Side-chain substitutions in a minibinder against RedD

The starting design is a 72-residue minibinder with three helices, modelled against RedD from Stigmatella. All structures and binding outcomes here are computational predictions and have not been measured.

Target sequence: MLKECNVLLVDSEDAELGATGTMLSGHFQLRLANSGETALGLLEKQSFDVLCTNLKLPRRNGLQLLRLASGFHPQIASVLIADNREYWECCAPQERQGTFSLLFKPFTPDELISTIWRAMAMVNLKRALANNSQSREKPRRLEQLPPTPSDLVTP

Starting binder: PSPRAARRARYADAAAEAEAQRPPIDRSARRLERLIAGLPSGEQREFYRSVLEELKEGDLVDLRIFVKNVLN

Structure prediction before any mutation:
């Protein structure tokens, strides 16, 4: 259950990345990235359930990283770790309106783990509500499944 | 106060204080409660109701972020 949850943790400060990674060790399937660029590369190559990033990153900050990741992976849960002053002083109000869970420093391991659970709950609840409100799932007839490119070549 | 509320109070500034003082999202939270009550599984309903109740007991910023993002 938890150990099958794939978390990508991003922080450009190696000491902080290591410390936060230790807090999560044993709770999740964890990958570490020390830059936004490395994180984007991993997101292209692997599936992740949660992207957890520090706000302060060189070139593209953590909010920008979360926005890009959400565009390519709409089901990914997003967690932003930030210094309180940096978050309120450096981010424009419209940047703060994204879909993410927020965790201010300093935090305990339990607070971090709970924040990740809350982020997953948010995405899962949003999905459950969308399925319930849009339409009931209808039986799918095999003859009406969309063909793949190989299916277009009928013997 | 919850550990999250105490942490925010230690680092409060004008922008963070203004965000925390925004009017409660009672209507949106009640709408989310109604939507959760309509989910087909009793286990889902109980789980998400408990998540929302825990958020209500914590920091208003966390509650508002959760409710707004789920309803958007």
């Amino acid at each position: 259950m938890l150990k099958e949850c794939n978390v990508l943790l991003v922080d450009s400060e190696d000491a902080e990345l290591g410390a936060t990674g230790t807090m999560l060790s044993g709770h999740f399937q964890l990958r570490l990235a020390n830059s936004g660029e490395t994180a984007l590369g991993l997101l292209e190559k692997q599936s992740f359930d949660v992207l957890c990033t520090n706000l302060k990153l060189p070139r593209r900050n953590g909010l920008q990283l979360l926005r890009l990741a959400s565009g390519f992976h709409p089901q990914i849960a997003s967690v932003l770790i930030a210094d309180n002053r940096e978050y309120w002083e450096c981010c424009a109000p419209q940047e703060r309106q994204g879909t993410f869970s927020l965790l201010f420093k300093p935090f305990t391991p339990d607070e971090l783990i709970s924040t990740i659970w809350r982020a997953m709950a948010m995405v899962n609840l949003k999905r459950a509500l969308a399925n319930n409100s849009q339409s009931r799932e209808k039986p799918r007839r095999l003859e009406q499944l969309p063909p793949t490119p190989s299916d277009l070549v009928t013997p | 106060p919850s550990p999250r509320a105490a942490r925010r109070a230690r680092y409060a500034d004008a922008a963070a204080e203004a965000e925390a003082q925004r009017p409660p999202i009672d209507r949106s939270a009640r709408r989310l409660e109604r939507l959760i009550a309509g989910l087909p599984s009793g286990e889902q309903r109980e789980f998400y109701r408990s998540v929302l109740e825990e958020l209500k007991e914590g920091d208003l910023v966390d509650l508002r972020i959760f409710v707004k993002n789920v309803l958007n």

Residues numbered up to 72 are the binder's, and every higher number mentioned belongs to the target.

The binder sits mainly against one target helix. Leu32 and Ile36 in binder helix 1, Tyr48 in helix 2, and Phe66 and Val70 in helix 3 gather around target Leu125. Leu35 and Leu39 cover Leu129, while Asn69 hydrogen-bonds to Thr99. Away from this cluster, Asp13 rests against Trp88. Each mutant is compared with the template, meaning the best design so far, and its substitutions are kept only if it becomes the new template.

The first mutant changes aspartate 13 to glutamine and leucine 35 to valine, both in helix 1, and it ranks far lower. No reliable binding arrangement emerges. Glutamine removes the charge beside Trp88, and the shorter valine may fail to reach Leu129, but their effects cannot be separated.

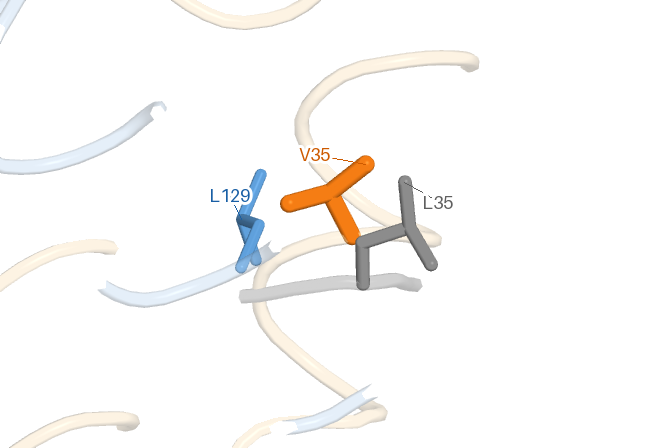
Leucine 35 to valine near target Leu129, laid onto the template's pose, with the old side chain gray, the new one orange and target residues blue. Dashes in these pictures mark polar contacts in a single prediction; the text goes by what most predictions agree on, which may be fewer bonds.

Changing aspartate 13 to glycine and alanine 15 to aspartate leaves the ranking about level. The binder shifts, and glycine, having no side chain, gives up the contact with Trp88. Position 15 makes no lasting contact in either form. The Asp13 contact appears dispensable in this template.

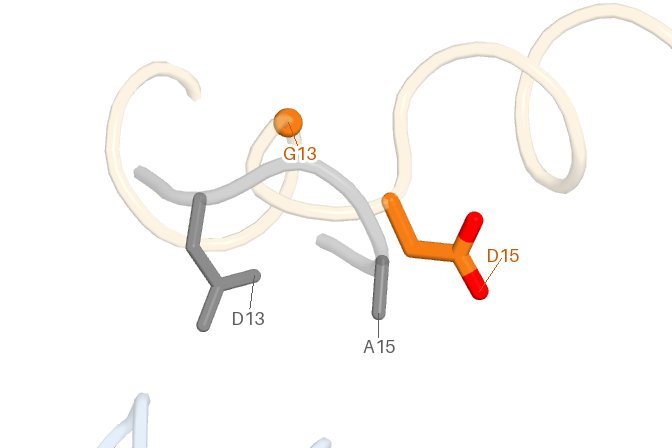
Aspartate 13 to glycine and alanine 15 to aspartate, with the old binder laid onto the new pose.

Alanine 15 to tryptophan, isoleucine 65 to phenylalanine and valine 70 to phenylalanine are together strongly disfavored by the calculation. The complex cannot be modelled with confidence. In the template's helix 3, Ile65 grazes Phe100 and Met122, and Val70 fits against Met122, Leu125 and Lys126. Aromatic rings may crowd this surface, though the tryptophan could also contribute.

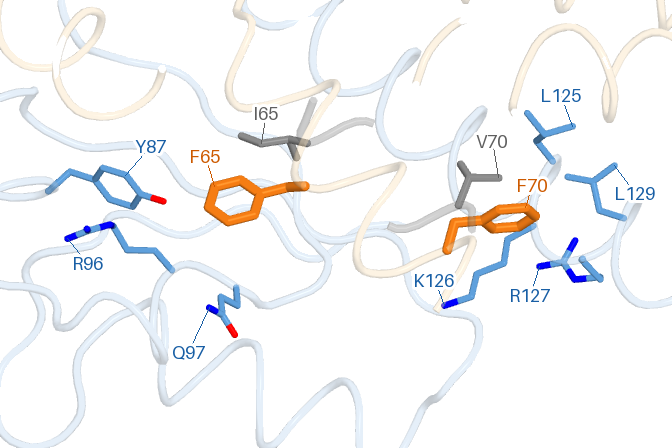
Valine 70 and isoleucine 65 to phenylalanine, laid onto the template's pose, with target residues including Arg96, Leu125 and Lys126.

Asparagine 72 to glutamate, at the binder's C terminus, is computed to be roughly neutral. Asn72 only brushes target Lys126. Glutamate could in principle pair with that lysine, but the pose shifts and no steady contact forms.

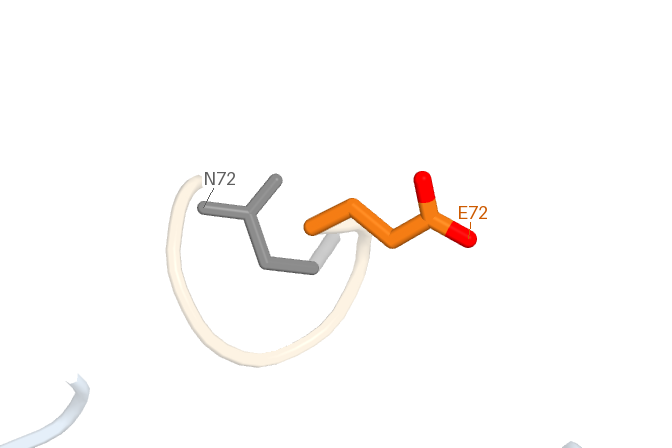
Asparagine 72 to glutamate in close-up.

A mutant combining alanine 15 to aspartate with tyrosine 48 to phenylalanine ranks about the same as the template. Without the hydroxyl, the ring at 48 keeps Asn124 and Leu125 but leaves Ala121. In the shifted pose, Val51 takes over Ala121 and Phe47 meets Trp117, so the gains may offset the loss. Asp15 has no steady partner.

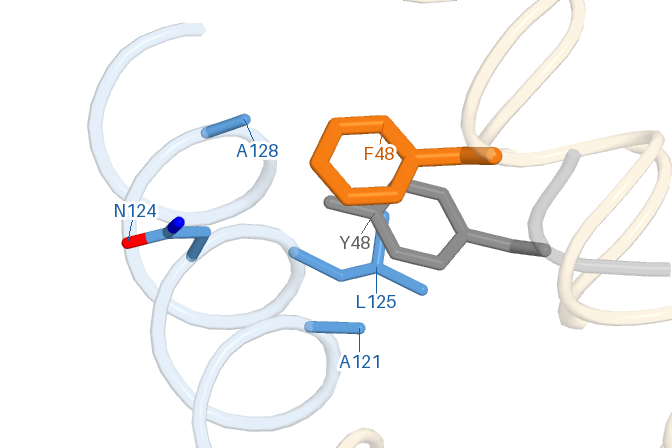
Tyrosine 48 to phenylalanine beside target Ala121, Asn124, Leu125 and Ala128.

With leucine 35 to phenylalanine and tyrosine 48 to phenylalanine, the design is expected to be a much weaker binder. The prediction settles on no dependable pose. Since Phe48 was tolerated in the previous mutant, suspicion falls on position 35, where a rigid ring may fit Leu129 less well than leucine does.

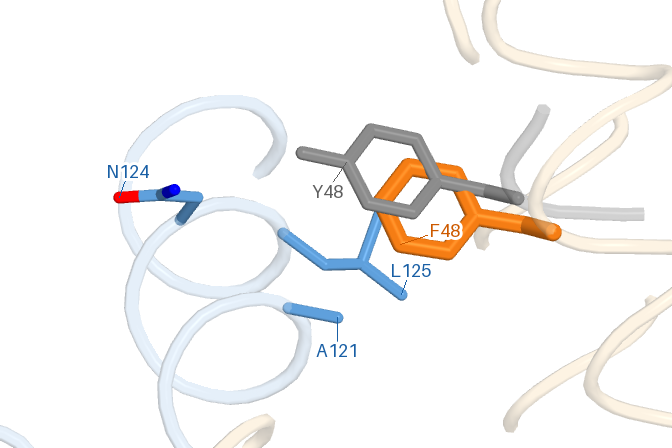
Tyrosine 48 to phenylalanine, laid onto the template's pose, near target Ala121, Asn124 and Leu125.

Arginine 7 to tyrosine, early in helix 1, ranks higher. Arg7 had no steady partner, whereas the tyrosine ring lies against target Glu111. The binder repositions: Arg10 rests on Pro106 and hydrogen-bonds through its backbone to Asn84, and Tyr11 hydrogen-bonds to the backbone of Phe104. Tyr48 leaves Ala121 and Leu55 leaves Arg118, but anchoring the start of helix 1 apparently outweighs these losses. This mutant becomes the template.

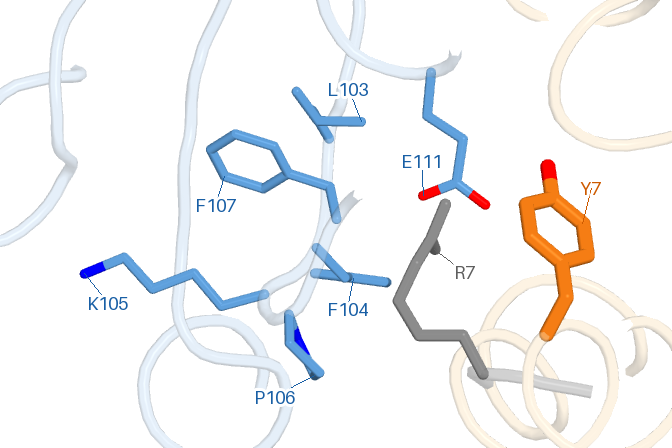
Arginine 7 to tyrosine with target residues including Phe104, Pro106 and Glu111.

Returning tyrosine 7 to arginine, along with arginine 8 to alanine and tyrosine 48 to phenylalanine, is expected to hurt. Position 7 loses Glu111, and the anchoring contacts of Arg10 and Tyr11 disappear. Phe48 adds Ala121 and Asn124 to its contact with Leu125, apparently too little compensation. Position 8 holds no target residue before or after.

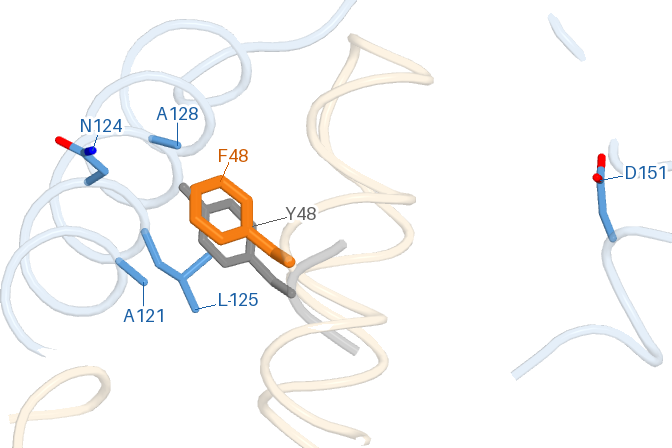
Tyrosine 48 to phenylalanine with target residues including Ala121, Asn124 and Leu125.

Tyrosine 48 to phenylalanine on its own is computed to be unfavorable. The ring keeps Leu125 and adds Asn124, while Leu39 reaches Asn132 and Val51 reaches Ala121. Yet Arg10 and Tyr11 again let go as the pose shifts, even with Tyr7 present. A small change in helix 2 can seemingly cost contacts far away.

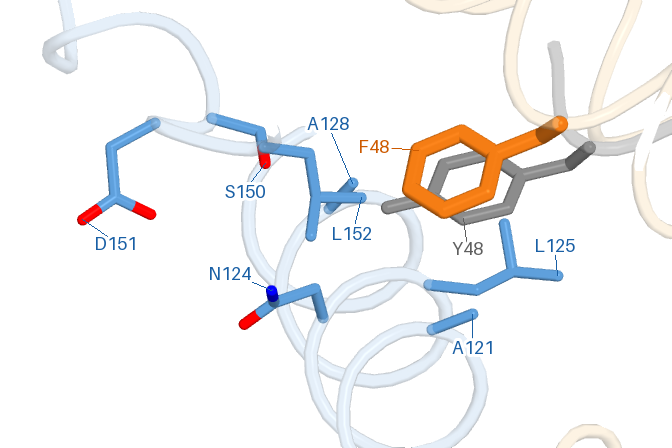
Tyrosine 48 to phenylalanine with target residues including Asn124, Leu125 and Ala128.

The pair leucine 39 to asparagine and arginine 64 to tryptophan ranks far lower, and its placement on the target is uncertain. Leu39, in the loop after helix 1, covered Ala128 and Leu129, a nonpolar patch poorly suited to an amide. Arg64, in helix 3, hydrogen-bonded to Gln97, which a bulky indole is unlikely to reproduce. Either loss could be responsible.

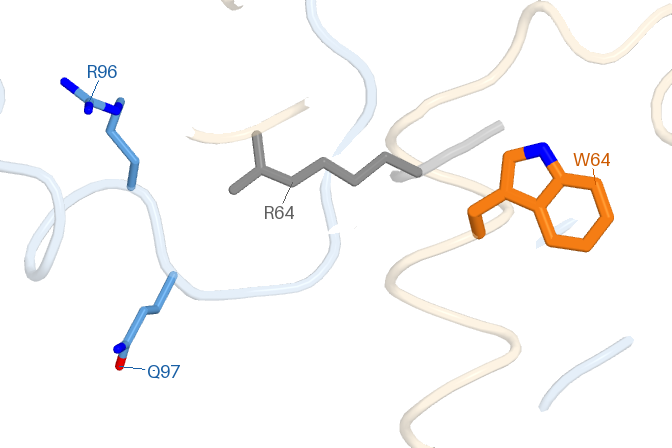
Arginine 64 to tryptophan near target Arg96 and Gln97.

Aspartate 13 to glutamate is strongly disfavored by the calculation. The side chain keeps its charge and grows by one methylene, but it no longer touches Trp88. The binder moves, and although Tyr48 regains Ala121, Arg10 and Tyr11 lose their hold. The penalty probably reflects this wider release of helix 1.

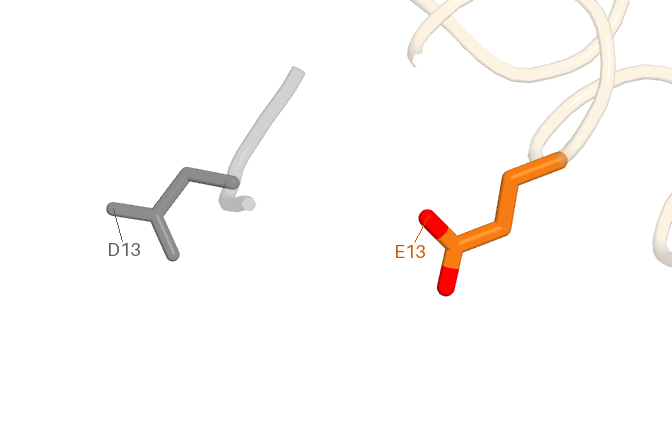
Aspartate 13 to glutamate, with the old binder laid onto the new pose.

Leucine 32 to tyrosine is expected to hurt severely, and no trustworthy complex is predicted. Leu32 belongs to the nonpolar cluster around target Leu125. A larger ring with a polar tip plausibly cannot fit there, and this time a single substitution accounts for the result.

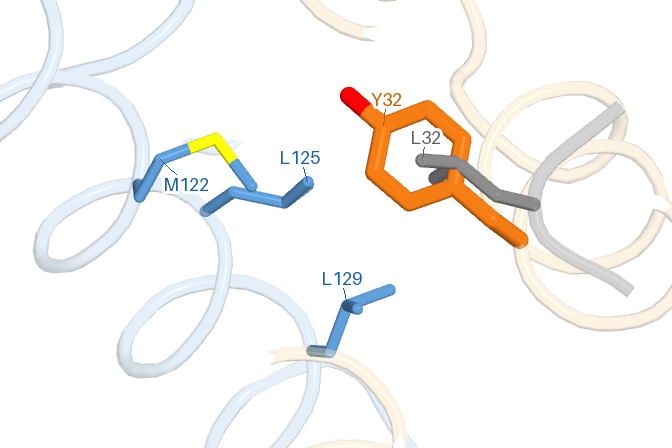
Leucine 32 to tyrosine near target Met122, Leu125 and Leu129.

Alanine 14 to glutamate with glutamate 17 to aspartate gives what is expected to be a weaker binder. Glu14 lies against Trp88, which alanine only skimmed. However, Glu17 had both packed on Trp88 and formed a salt bridge with Arg96, and the shorter aspartate does neither. The Arg10 and Tyr11 anchor also goes, and gains such as Tyr7 on Asn84 do not seem to replace it.

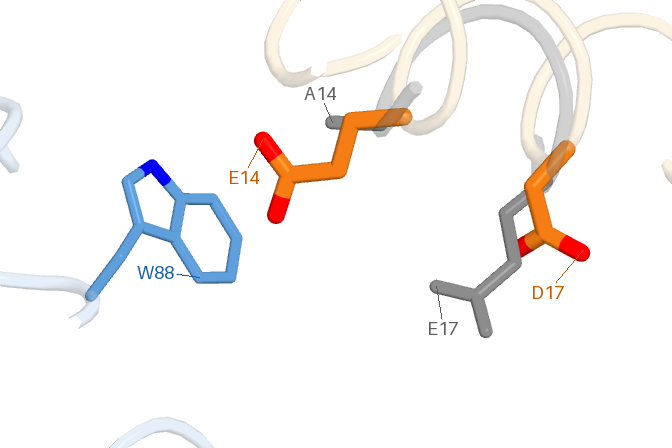
Alanine 14 to glutamate and glutamate 17 to aspartate near target Trp88, with the old binder laid onto the new pose.

Tyrosine 11 to arginine, alanine 14 to lysine and lysine 68 to asparagine together rank lower. None of the new side chains holds the target. Position 11 loses its packing and hydrogen bond at Phe104, position 68 in helix 3 loses its hydrogen bonding to Gln97, and Arg10 and Asp13 disengage too. Extra positive charge near target Arg96 may contribute, but no one cause is isolated.

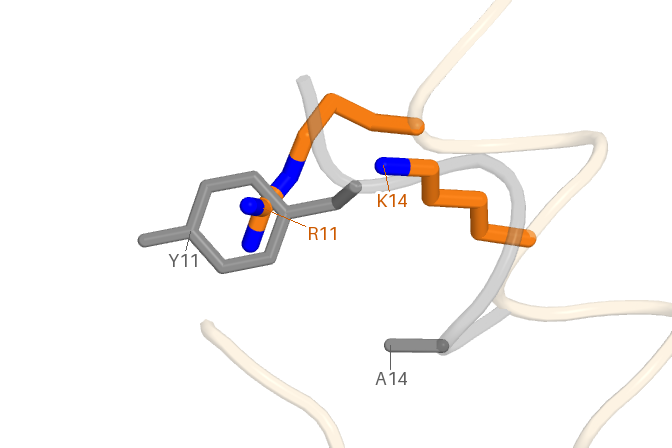
Tyrosine 11 to arginine and alanine 14 to lysine, with the old binder laid onto the new pose.

Aspartate 13 to glutamate combined with aspartate 59 to leucine is favored by the calculation. Here Glu13 stays against Trp88. Position 59, in the loop before helix 3, has no steady target contact as either residue. Because Glu13 alone fared badly on the same template, Leu59 makes the difference, though the contacts do not show how. Both substitutions enter the template.

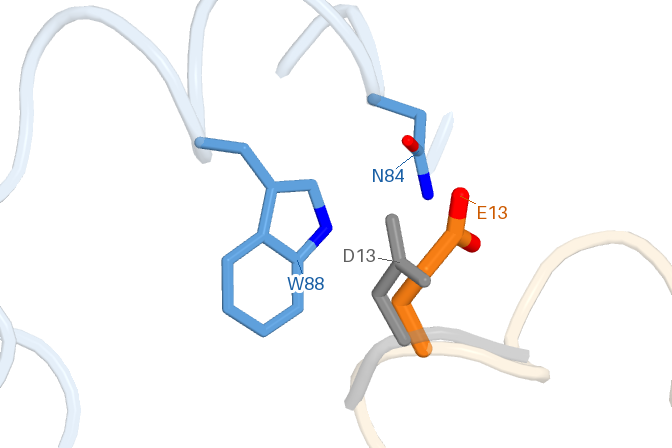
Aspartate 13 to glutamate near target Asn84 and Trp88, with the old binder laid onto the new pose.

Proline 24 to glutamate with tyrosine 48 to phenylalanine makes little difference to the ranking. Position 24, in helix 1, stays clear of the target. Phe48 keeps Asn124 and Leu125 and adds Leu142, while Lys68 loses its hydrogen bond to the Gln97 backbone, perhaps an even trade.

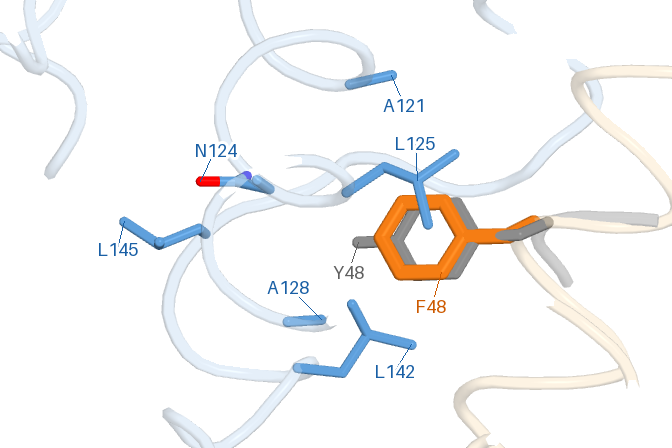
Tyrosine 48 to phenylalanine with target residues including Asn124, Leu125 and Leu142.

Alanine 15 to aspartate, phenylalanine 47 to histidine and tyrosine 48 to phenylalanine are jointly computed to be favorable. Asp15 has no steady partner, His47 gives up the contact Phe47 made with Trp117, and Phe48 touches Asn124 and Leu125 just as tyrosine did. These contacts do not explain the gain, and no single substitution can claim it. All three are carried into the template.

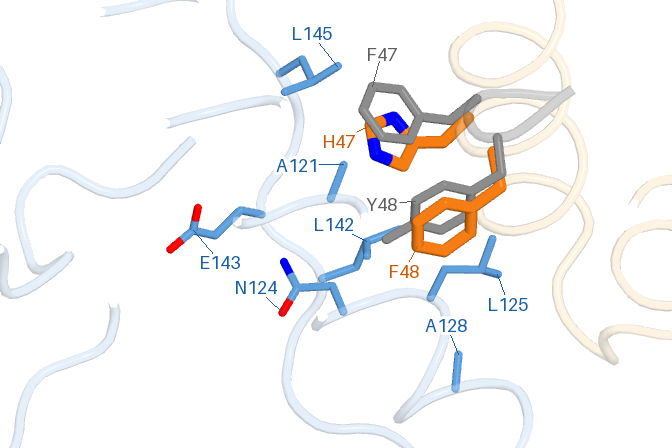
Tyrosine 48 to phenylalanine and phenylalanine 47 to histidine, with target residues including Ala121, Asn124 and Leu125.

A mutant with glutamate 43 to tyrosine, valine 51 to threonine and valine 70 to tryptophan is expected to bind far more weakly. It finds no well-defined pose. In helix 2, Glu43 had no steady partner and Val51 lightly touched Ala121. Val70 sat against Met122 and Leu125, so crowding by tryptophan is a plausible cause, consistent with the earlier Phe70 mutant but not tested alone.

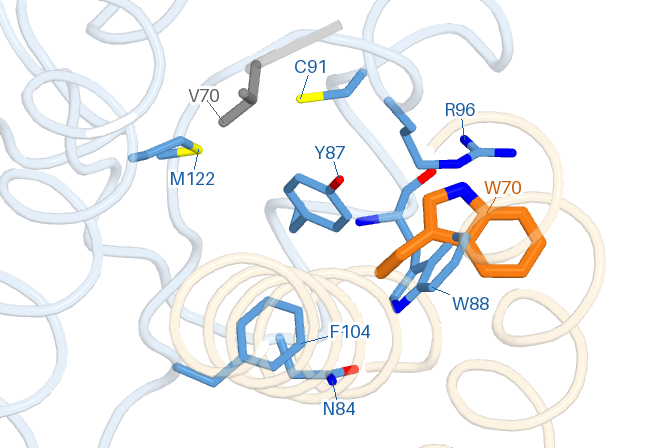
Valine 70 to tryptophan, laid onto the template's pose, with target residues including Trp88, Phe104 and Met122.

Glutamate 43 to aspartate leaves the ranking essentially unchanged. The side chain shortens but keeps its charge, and neither version engages the target steadily.

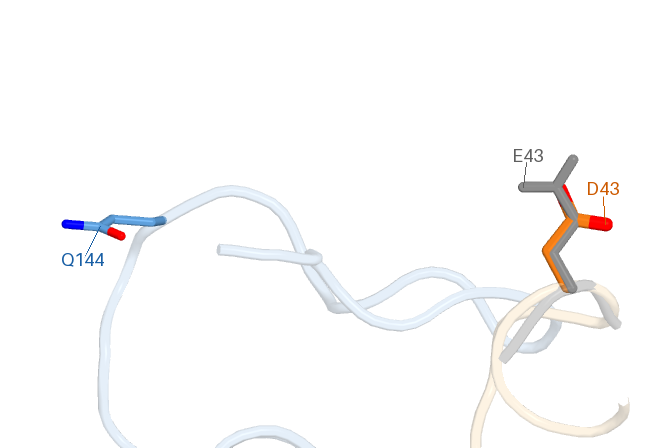
Glutamate 43 to aspartate near target Gln144.

The best design overall is the last template, which carries Tyr7, Glu13, Asp15, His47, Phe48 and Leu59. It ranks far higher than the starting design, and its interface is predicted with confidence.

Final binder: PSPRAAYRARYAEADAEAEAQRPPIDRSARRLERLIAGLPSGEQREHFRSVLEELKEGLLVDLRIFVKNVLN

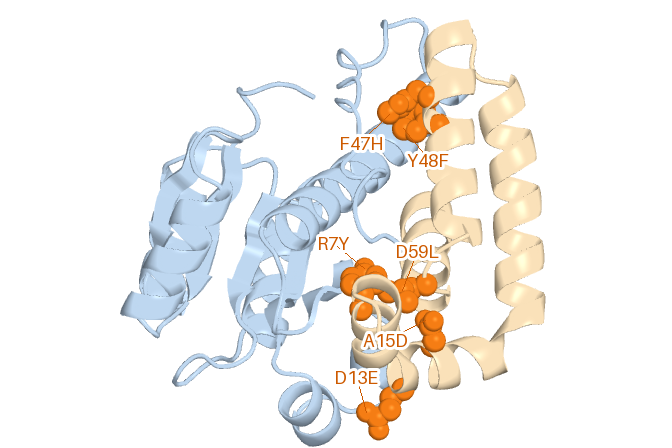
The final complex, with the target pale blue, the binder pale orange and side chains that differ from the start as orange spheres.

The predictions favor a close-fitting nonpolar surface against target Ala121, Met122, Leu125, Ala128 and Leu129. Binder Leu32, Leu35, Ile36, Leu39, Ile65 and Val70 supply aliphatic side chains, with rings at 48 and 66. Polar contacts border this core: Asp62 pairs with Arg118, Asn69 hydrogen-bonds to the Thr99 backbone, and Gln21, Arg64 and Lys68 hydrogen-bond to Gln97.

They also favor a second anchor along helix 1. This uses tyrosine at 7 against Glu111, arginine at 10 resting on Pro106 and pairing with Glu111, and tyrosine at 11 on Phe104. Glutamates at 13 and 17 lie against Trp88, the latter long enough to reach Arg96.

The calculations argue against an aromatic ring at 32 and, less directly, against rings at 35, 65 or 70, a polar residue at 39, or shorter side chains at 17 and 35. Glu13 and Phe48 are each disfavored alone and are favored only in particular combinations, so even a conservative substitution should be judged by whether the modelled binder keeps both its core and its helix 1 anchor on the target.